# Designing an antibody Fv against a mycobacterial DNA-binding protein

How does an antibody grip a surface where charged, polar and greasy groups lie side by side? This site on a DNA-binding protein from Mycobacteriaceae mixes arginines, acidic residues, threonines, tyrosines and methionines across helices and loops. A binder must cover the nonpolar parts while giving partners to the polar groups it hides from water.

Target sequence, possibly one domain of the protein: MNTSPPETAGPKEVAAVLHTTEQGLAQMRYRGMGPKFIKVNRKVLYRWSDVNAYLDANTVQRTDGPRGIA

Starting Fv: VH: QVQLQQWGAGLLKPSETLSLTCAVYGGSLRGYAWSWIRQPPGKGLEWIGEINHRGIALYNPSLKSRVTISVDTSKNQFSLKLSSVTAADTAVYYCARLALRSGFLTLDNWGQGTLVTVSS VL: DVVMTQSPLSLPVTPGEPASISCRSSQSHVDSDGNSFVDWYLQKPGQSPQLLIYLTSKRASGVPDRFSGSGSGTDFTLKISRVEAEDVGVYYCMQVGINSVTFGQGTKVEIK

Folding the sequences together gives this model.
């Protein structure tokens, strides 16, 4: 079994996936928007499962359609 | 299409509390921040603060001691209270939605505005 | 603290001519590789502000091609290639910060 390290990622990697910047991601964190995150001292980490859950919750089939069910 | 409609008392005496409500139609509160902005007559726009559906609020530091923003998810509404008003608080008050567009936050929908006059 | 400074504050124009509005952001607390973006709003007489440009250069739905935005870093520009009578009003730049929203002072565009 492979011991792959990336169950988590930093803001740089997550921002790229969400097509935003680290600053945009920080704005979301401070406002309680965007993926859930982990604070360890002065660092921010994301679980990819939480990033994926965020993407799932914001998936729609048409513009202005209902967001995914949480 | 999301629409914001706002209401509240438009005439106040000094020291009273301003209270406005904004109702959201055609969409959920979830996933956005919900802002209050004001504009004194003939002057520019001033951000008051915002709240999300979980009740997390941010406030303009210049107003923070007097401002409370609240959310009522069962009514799909959010509200503004500004205590101890003076004539300097006379303004048109707007509610607005802060939404993610192309990965960045923007105020993409605004209410119709409510003129609040504080008598001298 | 972030301050948004617009220039000019008053802009009388002749219909059919171009107009240009500048917005400068103070950058006292921006990260070293953080980009700044601005939105532009138009408030027509007697109306609520409406989103015109977001992400510095993207037109909101229904905004005519004569409006364009540009800029980077601290300096941003809104241009109207050919001003029409319906373009009168006050234009605001705006920046979303980490824990704030800041507007410029506004630029009043009017027909002279």

Every structure and binding outcome here comes from computation rather than experiment. Binder residues carry VH or VL, and all others belong to the target. Numbering runs sequentially along each chain, not by an antibody scheme. The starting Fv is the first lead.

1. Is predicted binding impaired by VH Arg30→Asp? Not at all; it is enhanced, and this design becomes the current lead. In CDR-H1, the arginine only grazes target Arg67, and the aspartate makes no lasting contact. Replacing a positive charge near a target arginine with a negative one may ease repulsion.

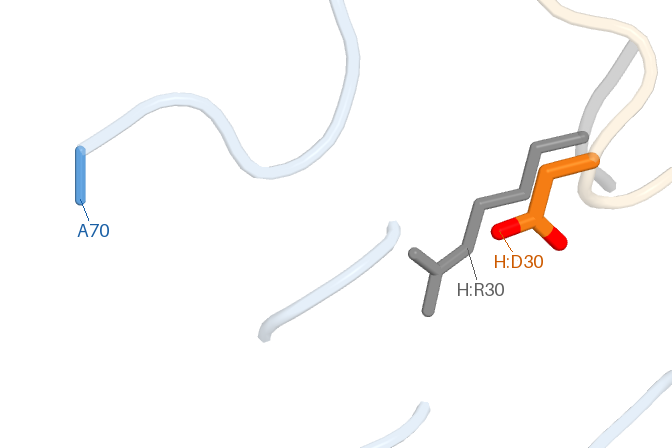
VH Arg30→Asp near target Ala70, with the old side chain gray, the new one orange and the target blue, as in all close-ups. These views use one predicted model apiece and draw its polar contacts as dashes; some don't hold up in repeat predictions, and the text doesn't count them.

2. With VH Glu50→Trp, is the Fv expected to bind more tightly or more loosely than the current lead? Far more loosely, so the edit is dropped. The CDR-H2 glutamate lies against target Arg31 and forms a salt bridge with it, whereas the tryptophan design cannot be placed reliably. Lost charge pairing, added bulk or both could be responsible.

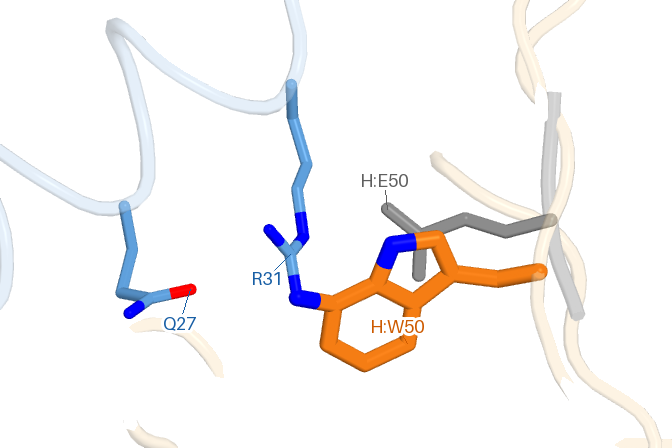
VH Glu50→Trp with target Gln27 and Arg31.

3. Suppose VH Gly31→Asp and VL Ile98→Leu are present. Does the Fv become a poorer binder? No, it is predicted to be a better one, and both edits carry forward. The CDR-H1 glycine merely brushes target Met33 and Arg67, while the aspartate hydrogen-bonds to the Gly34 backbone and to Tyr54, also resting against that tyrosine. In CDR-L3, leucine keeps isoleucine's packing on target Ala26 and Tyr30 and its backbone hydrogen bond to Arg31. The new polar contacts are a plausible explanation, but neither edit is tested alone.

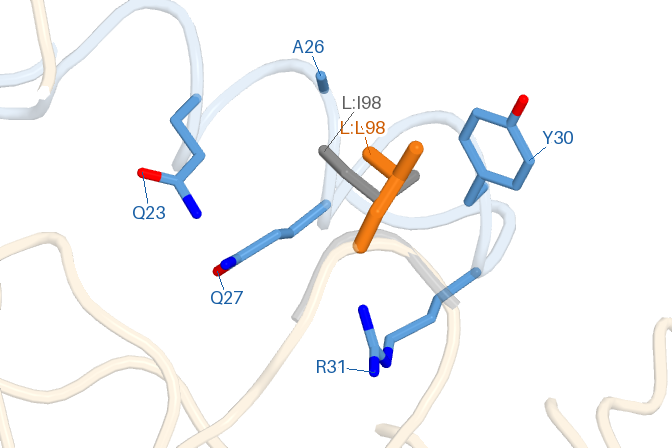
VL Ile98→Leu with target Gln23, Ala26, Gln27, Tyr30 and Arg31.

4. Do VH Tyr32→Val and VL Leu98→Asn impair modelled binding? Yes, severely, and the current lead stands. The CDR-H1 tyrosine lies against target Arg67, whereas valine only skims Met33. The asparagine keeps the contacts with target Tyr30 and Arg31 but loses Ala26. Elsewhere, VH Asp31 stops packing against target Tyr54, and VH Asn52 loses its bond to the Gly32 backbone. Both edits remove nonpolar surface, which may loosen the wider fit.

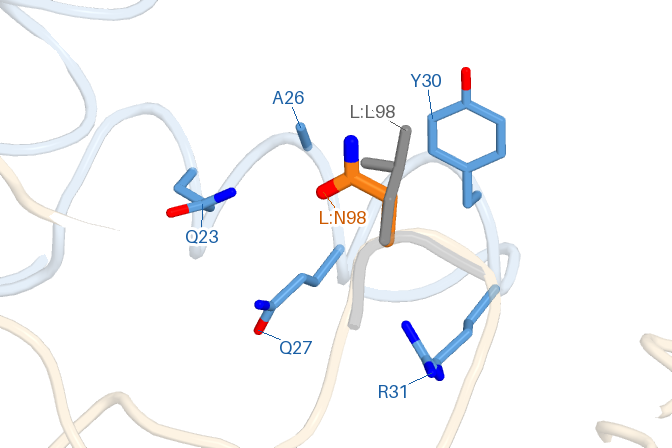
VL Leu98→Asn with target Gln23, Ala26, Gln27, Tyr30 and Arg31.

5. Do VL Asp31→Ser and VL Asn99→Thr tighten or loosen predicted binding? They tighten it, and both join the current lead. In CDR-L1, aspartate touches and hydrogen-bonds to target Thr21, while serine sits against Gln23. In CDR-L3, threonine meets target Tyr30 as asparagine does. VL Asp33 gains packing on target Glu22 and a hydrogen bond to its backbone, and VL Leu98 reaches Gln27. The benefit may come from this resettling or from having less negative charge near Glu22.

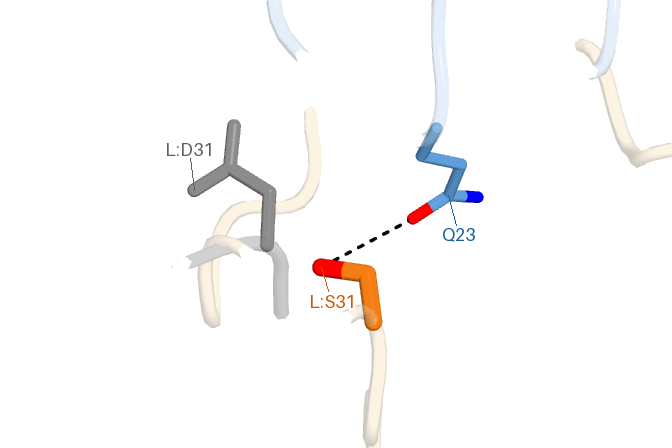
VL Asp31→Ser with target Gln23, the old binder laid onto the new pose.

6. Suppose the Fv carries VH Ala57→Thr and VL Asn35→Lys. Is it a poorer binder? No, it is computed to be a better one and becomes the current lead. Neither position, in CDR-H2 and CDR-L1 respectively, holds a stable contact with the target before or after, so the contacts do not explain the gain.

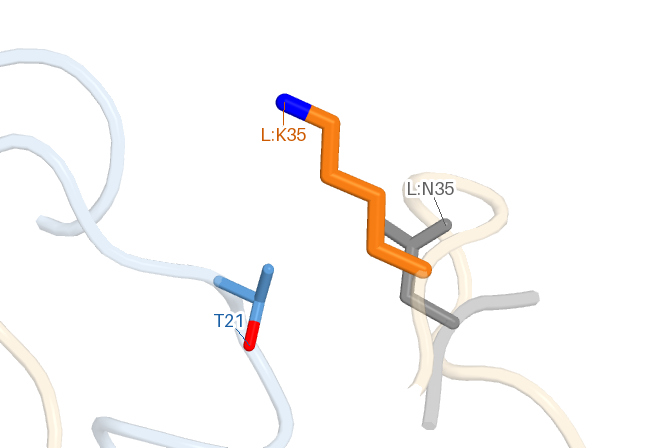
VL Asn35→Lys with target Thr21.

7. Is predicted binding impaired by VH Leu58→Asn with VH Phe104→Leu? No, it is roughly preserved, though neither edit is kept. In CDR-H2, packing against target Arg31 gives way to a hydrogen bond with the Tyr30 backbone. In CDR-H3, phenylalanine covers target Thr20 and Thr21, while leucine meets Gln23. New hydrogen bonds link VH Gln1 to target Asp64, VH Tyr32 to Arg67 and the VH Gly103 backbone to Thr21. A close approach of like charges, VL Asp33 and target Glu22, also disappears. Gains and losses seem to cancel.

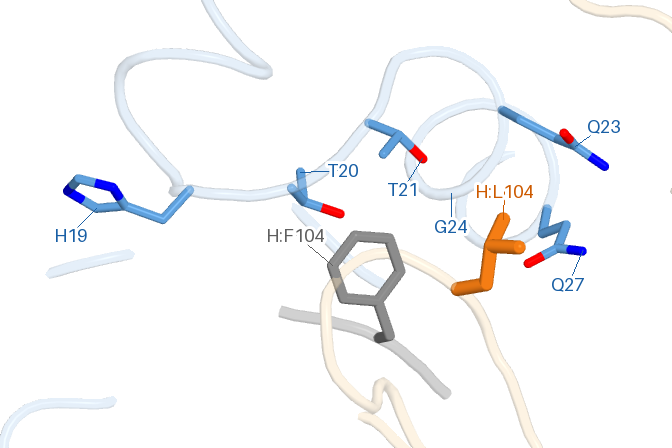
VH Phe104→Leu with target His19, Thr20, Thr21, Gln23, Gly24 and Gln27.

8. With VH Phe104→Leu and VL Gly97→Pro, is modelled binding tighter or looser? Neither; it is about the same, and the current lead stays. Leucine again trades target Thr20 and Thr21 for Gln23, while the CDR-L3 proline keeps glycine's backbone bond to Arg31. VH Tyr32 gains a hydrogen bond to target Arg67, and the backbones of VH Gly103 and VH Leu105 gain bonds to Thr21 and Gln27, respectively. VL Asp33 no longer crowds target Glu22. These additions may simply offset costs of the two edits.

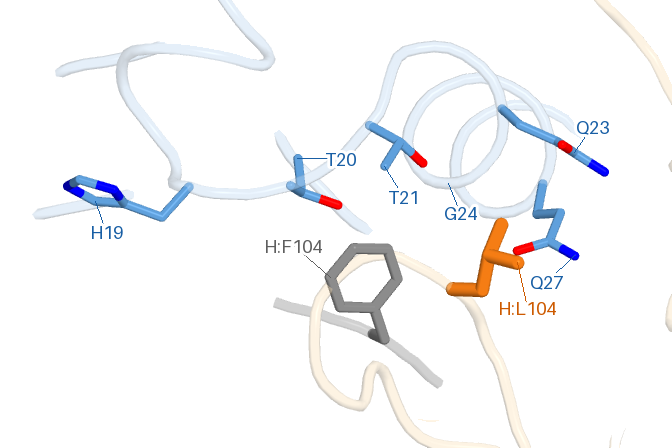
VH Phe104→Leu beside target His19, Thr20, Thr21, Gln23, Gly24 and Gln27.

9. Suppose VH Leu58→Asn accompanies VL Gly97→Pro. Is the Fv expected to be a poorer binder? Yes, a far poorer one, and the pair is discarded. Leucine's packing on target Arg31 dwindles to asparagine's glancing contact with Tyr30 and Arg31. Proline retains the backbone bond, VH Tyr32 bonds to target Arg67, and VL Asp33 again escapes Glu22. Weaker packing or a stiffer CDR-L3 might outweigh those gains, but this pair cannot separate the two.

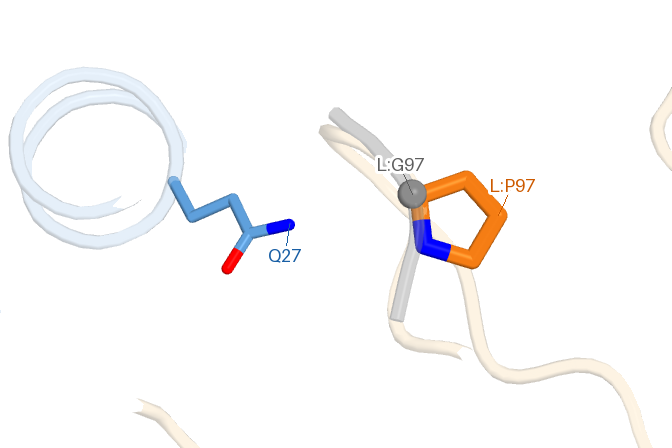
VL Gly97→Pro with target Gln27.

10. Do VH Phe104→Tyr and VH Leu105→Lys impair predicted binding? Yes, greatly, so neither is kept. In the current lead, these CDR-H3 residues cover target Thr20 and Thr21, and Gln27, Arg31 and Met33, respectively. The edited design has no trustworthy pose. Lysine would put a positive charge beside an arginine and a methionine, a likely mismatch, although tyrosine's hydroxyl may contribute.

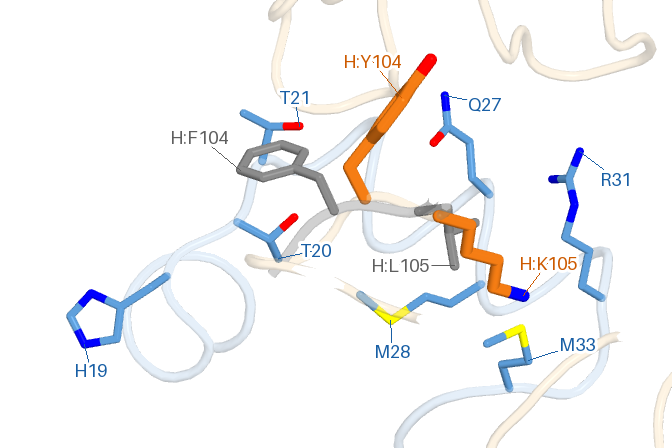
VH Phe104→Tyr and VH Leu105→Lys laid onto the earlier design's pose, with target His19, Thr20, Thr21, Gln27, Met28, Arg31 and Met33.

11. Does a design with VL Leu98→Val and VL Thr99→Asn bind more tightly or more loosely? Much more loosely, by prediction, and the current lead remains. Valine keeps leucine's contacts with target Ala26, Tyr30 and Arg31. Threonine rests on Tyr30, but asparagine only brushes it and Arg31, while VH Tyr32 gains a bond to Arg67. A poorer fit around Tyr30 is plausible, yet asparagine packs there in earlier leads, so the trouble may lie in the shorter valine or the combination.

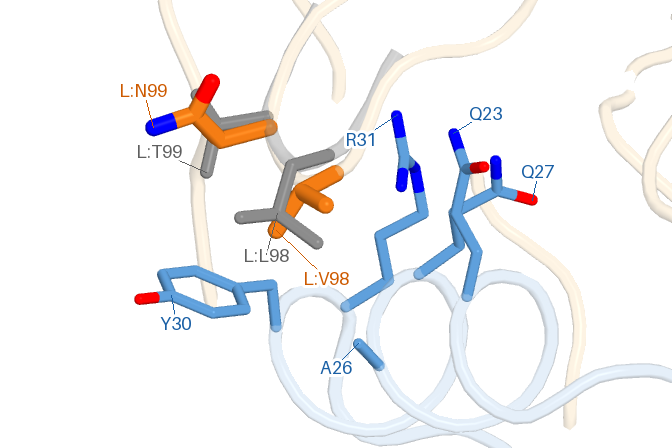
VL Leu98→Val and VL Thr99→Asn with target Gln23, Ala26, Gln27, Tyr30 and Arg31.

12. Suppose VH Leu58→Asn is the only edit. Does the Fv become a poorer binder? No, it is modelled as about equally good, and the current lead is retained. A hydrogen bond to the target Tyr30 backbone replaces packing against Arg31, apparently an even trade. This edit alone therefore does not account for design 9.

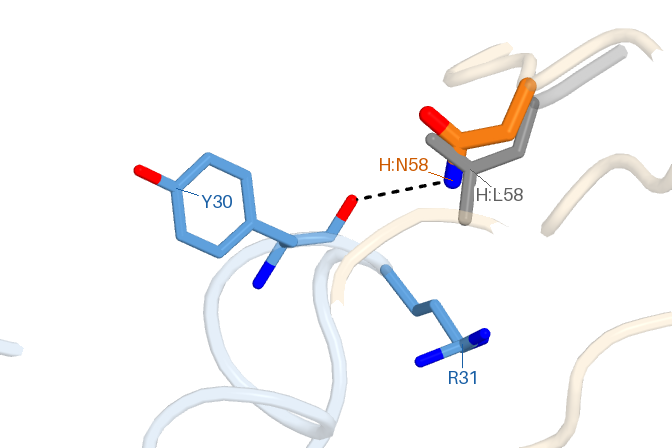
VH Leu58→Asn with target Tyr30 and Arg31.

13. Is computed binding impaired by VH Phe104→His with VL Gly97→Leu? No, it holds about level, and the edits are not adopted. Histidine gives up phenylalanine's packing on target Thr20 and Thr21 without finding a steady partner. Leucine preserves glycine's backbone bond to Arg31, and VH Leu105 exchanges its contact with target Arg31 for Met28. The phenylalanine contacts appear dispensable, at least in this pairing.

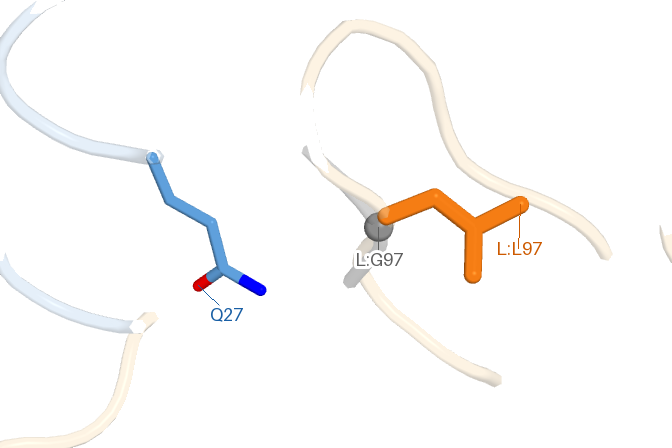
VL Gly97→Leu with target Gln27.

14. Does VL Gly97→Pro alone make predicted binding tighter or looser? Far looser, so glycine stays. The backbone bond to target Arg31 survives, VH Tyr32 bonds to Arg67, and VL Asp33 clears Glu22, but VH Leu105 loses its packing on Arg31. Design 13 tolerates that same loss, so the contacts explain little. Proline's restricted backbone may strain CDR-L3, which would fit design 9, while design 8 suggests that VH Phe104→Leu can compensate.

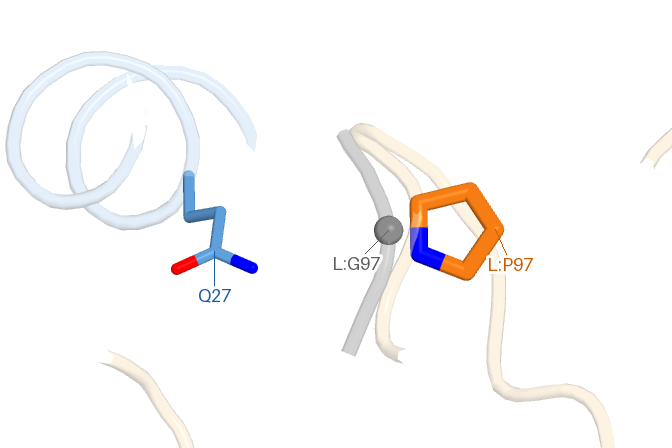
VL Gly97→Pro beside target Gln27.

15. Suppose VH Asn52→Gln and VH Leu105→Gly are present. Is the Fv predicted to be a poorer binder? Yes, much poorer, and both edits are dropped. The CDR-H2 asparagine hydrogen-bonds to the backbone of target Arg31 and Gly32, and the leucine nestles against Gln27, Arg31 and Met33. No dependable pose emerges after editing. Glutamine may be too long for those bonds, and glycine removes the packing side chain, so either could be responsible.

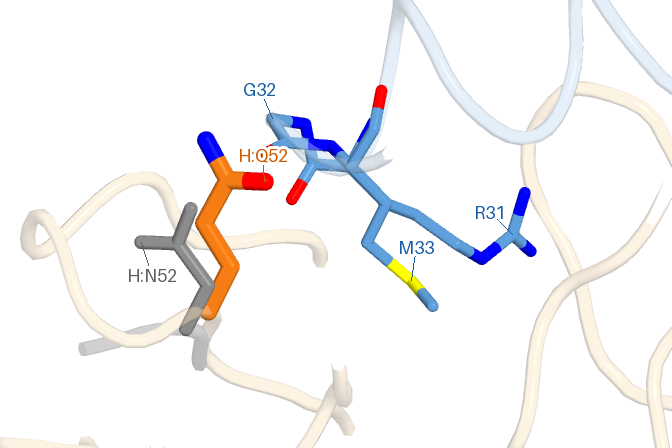
VH Asn52→Gln laid onto the earlier design's pose, with target Arg31, Gly32 and Met33.

The best overall is design 6, which is predicted to bind far better than the starting Fv, with moderate confidence in its modelled interface. It carries VH Arg30→Asp, VH Gly31→Asp, VH Ala57→Thr, VL Asp31→Ser, VL Asn35→Lys, VL Ile98→Leu and VL Asn99→Thr.

Final Fv: VH: QVQLQQWGAGLLKPSETLSLTCAVYGGSLDDYAWSWIRQPPGKGLEWIGEINHRGITLYNPSLKSRVTISVDTSKNQFSLKLSSVTAADTAVYYCARLALRSGFLTLDNWGQGTLVTVSS VL: DVVMTQSPLSLPVTPGEPASISCRSSQSHVSSDGKSFVDWYLQKPGQSPQLLIYLTSKRASGVPDRFSGSGSGTDFTLKISRVEAEDVGVYYCMQVGLTSVTFGQGTKVEIK

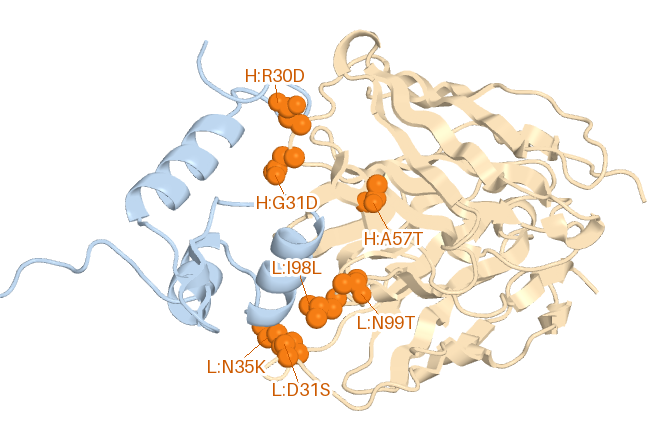
The whole final complex, with the target pale blue, the binder pale orange and side chains that differ from the start as orange spheres.

What does this target want from a binder? The predictions favor surrounding target Arg31 with an acid at VH position 50, nonpolar packing from VH Leu98 and VH Leu105, and backbone hydrogen bonds from CDR-L3. The short amide of VH Asn52 bonds to the target backbone there. Nearby, they favor VL Leu98 and VL Thr99 over the Ala26 and Tyr30 patch. In CDR-H1, they favor aspartates at VH positions 30 and 31, the latter reaching target Gly34 and Tyr54, with the ring of VH Tyr32 against Arg67. VH positions 58 and 104 appear more forgiving.

The predictions disfavor tryptophan at VH position 50 and, while VH Phe104 is present, proline at VL position 97. Evidence from paired edits, which is less specific, also argues against lysine or glycine at VH position 105, lengthening VH Asn52, shrinking VH Tyr32, and making VL Leu98 shorter or polar.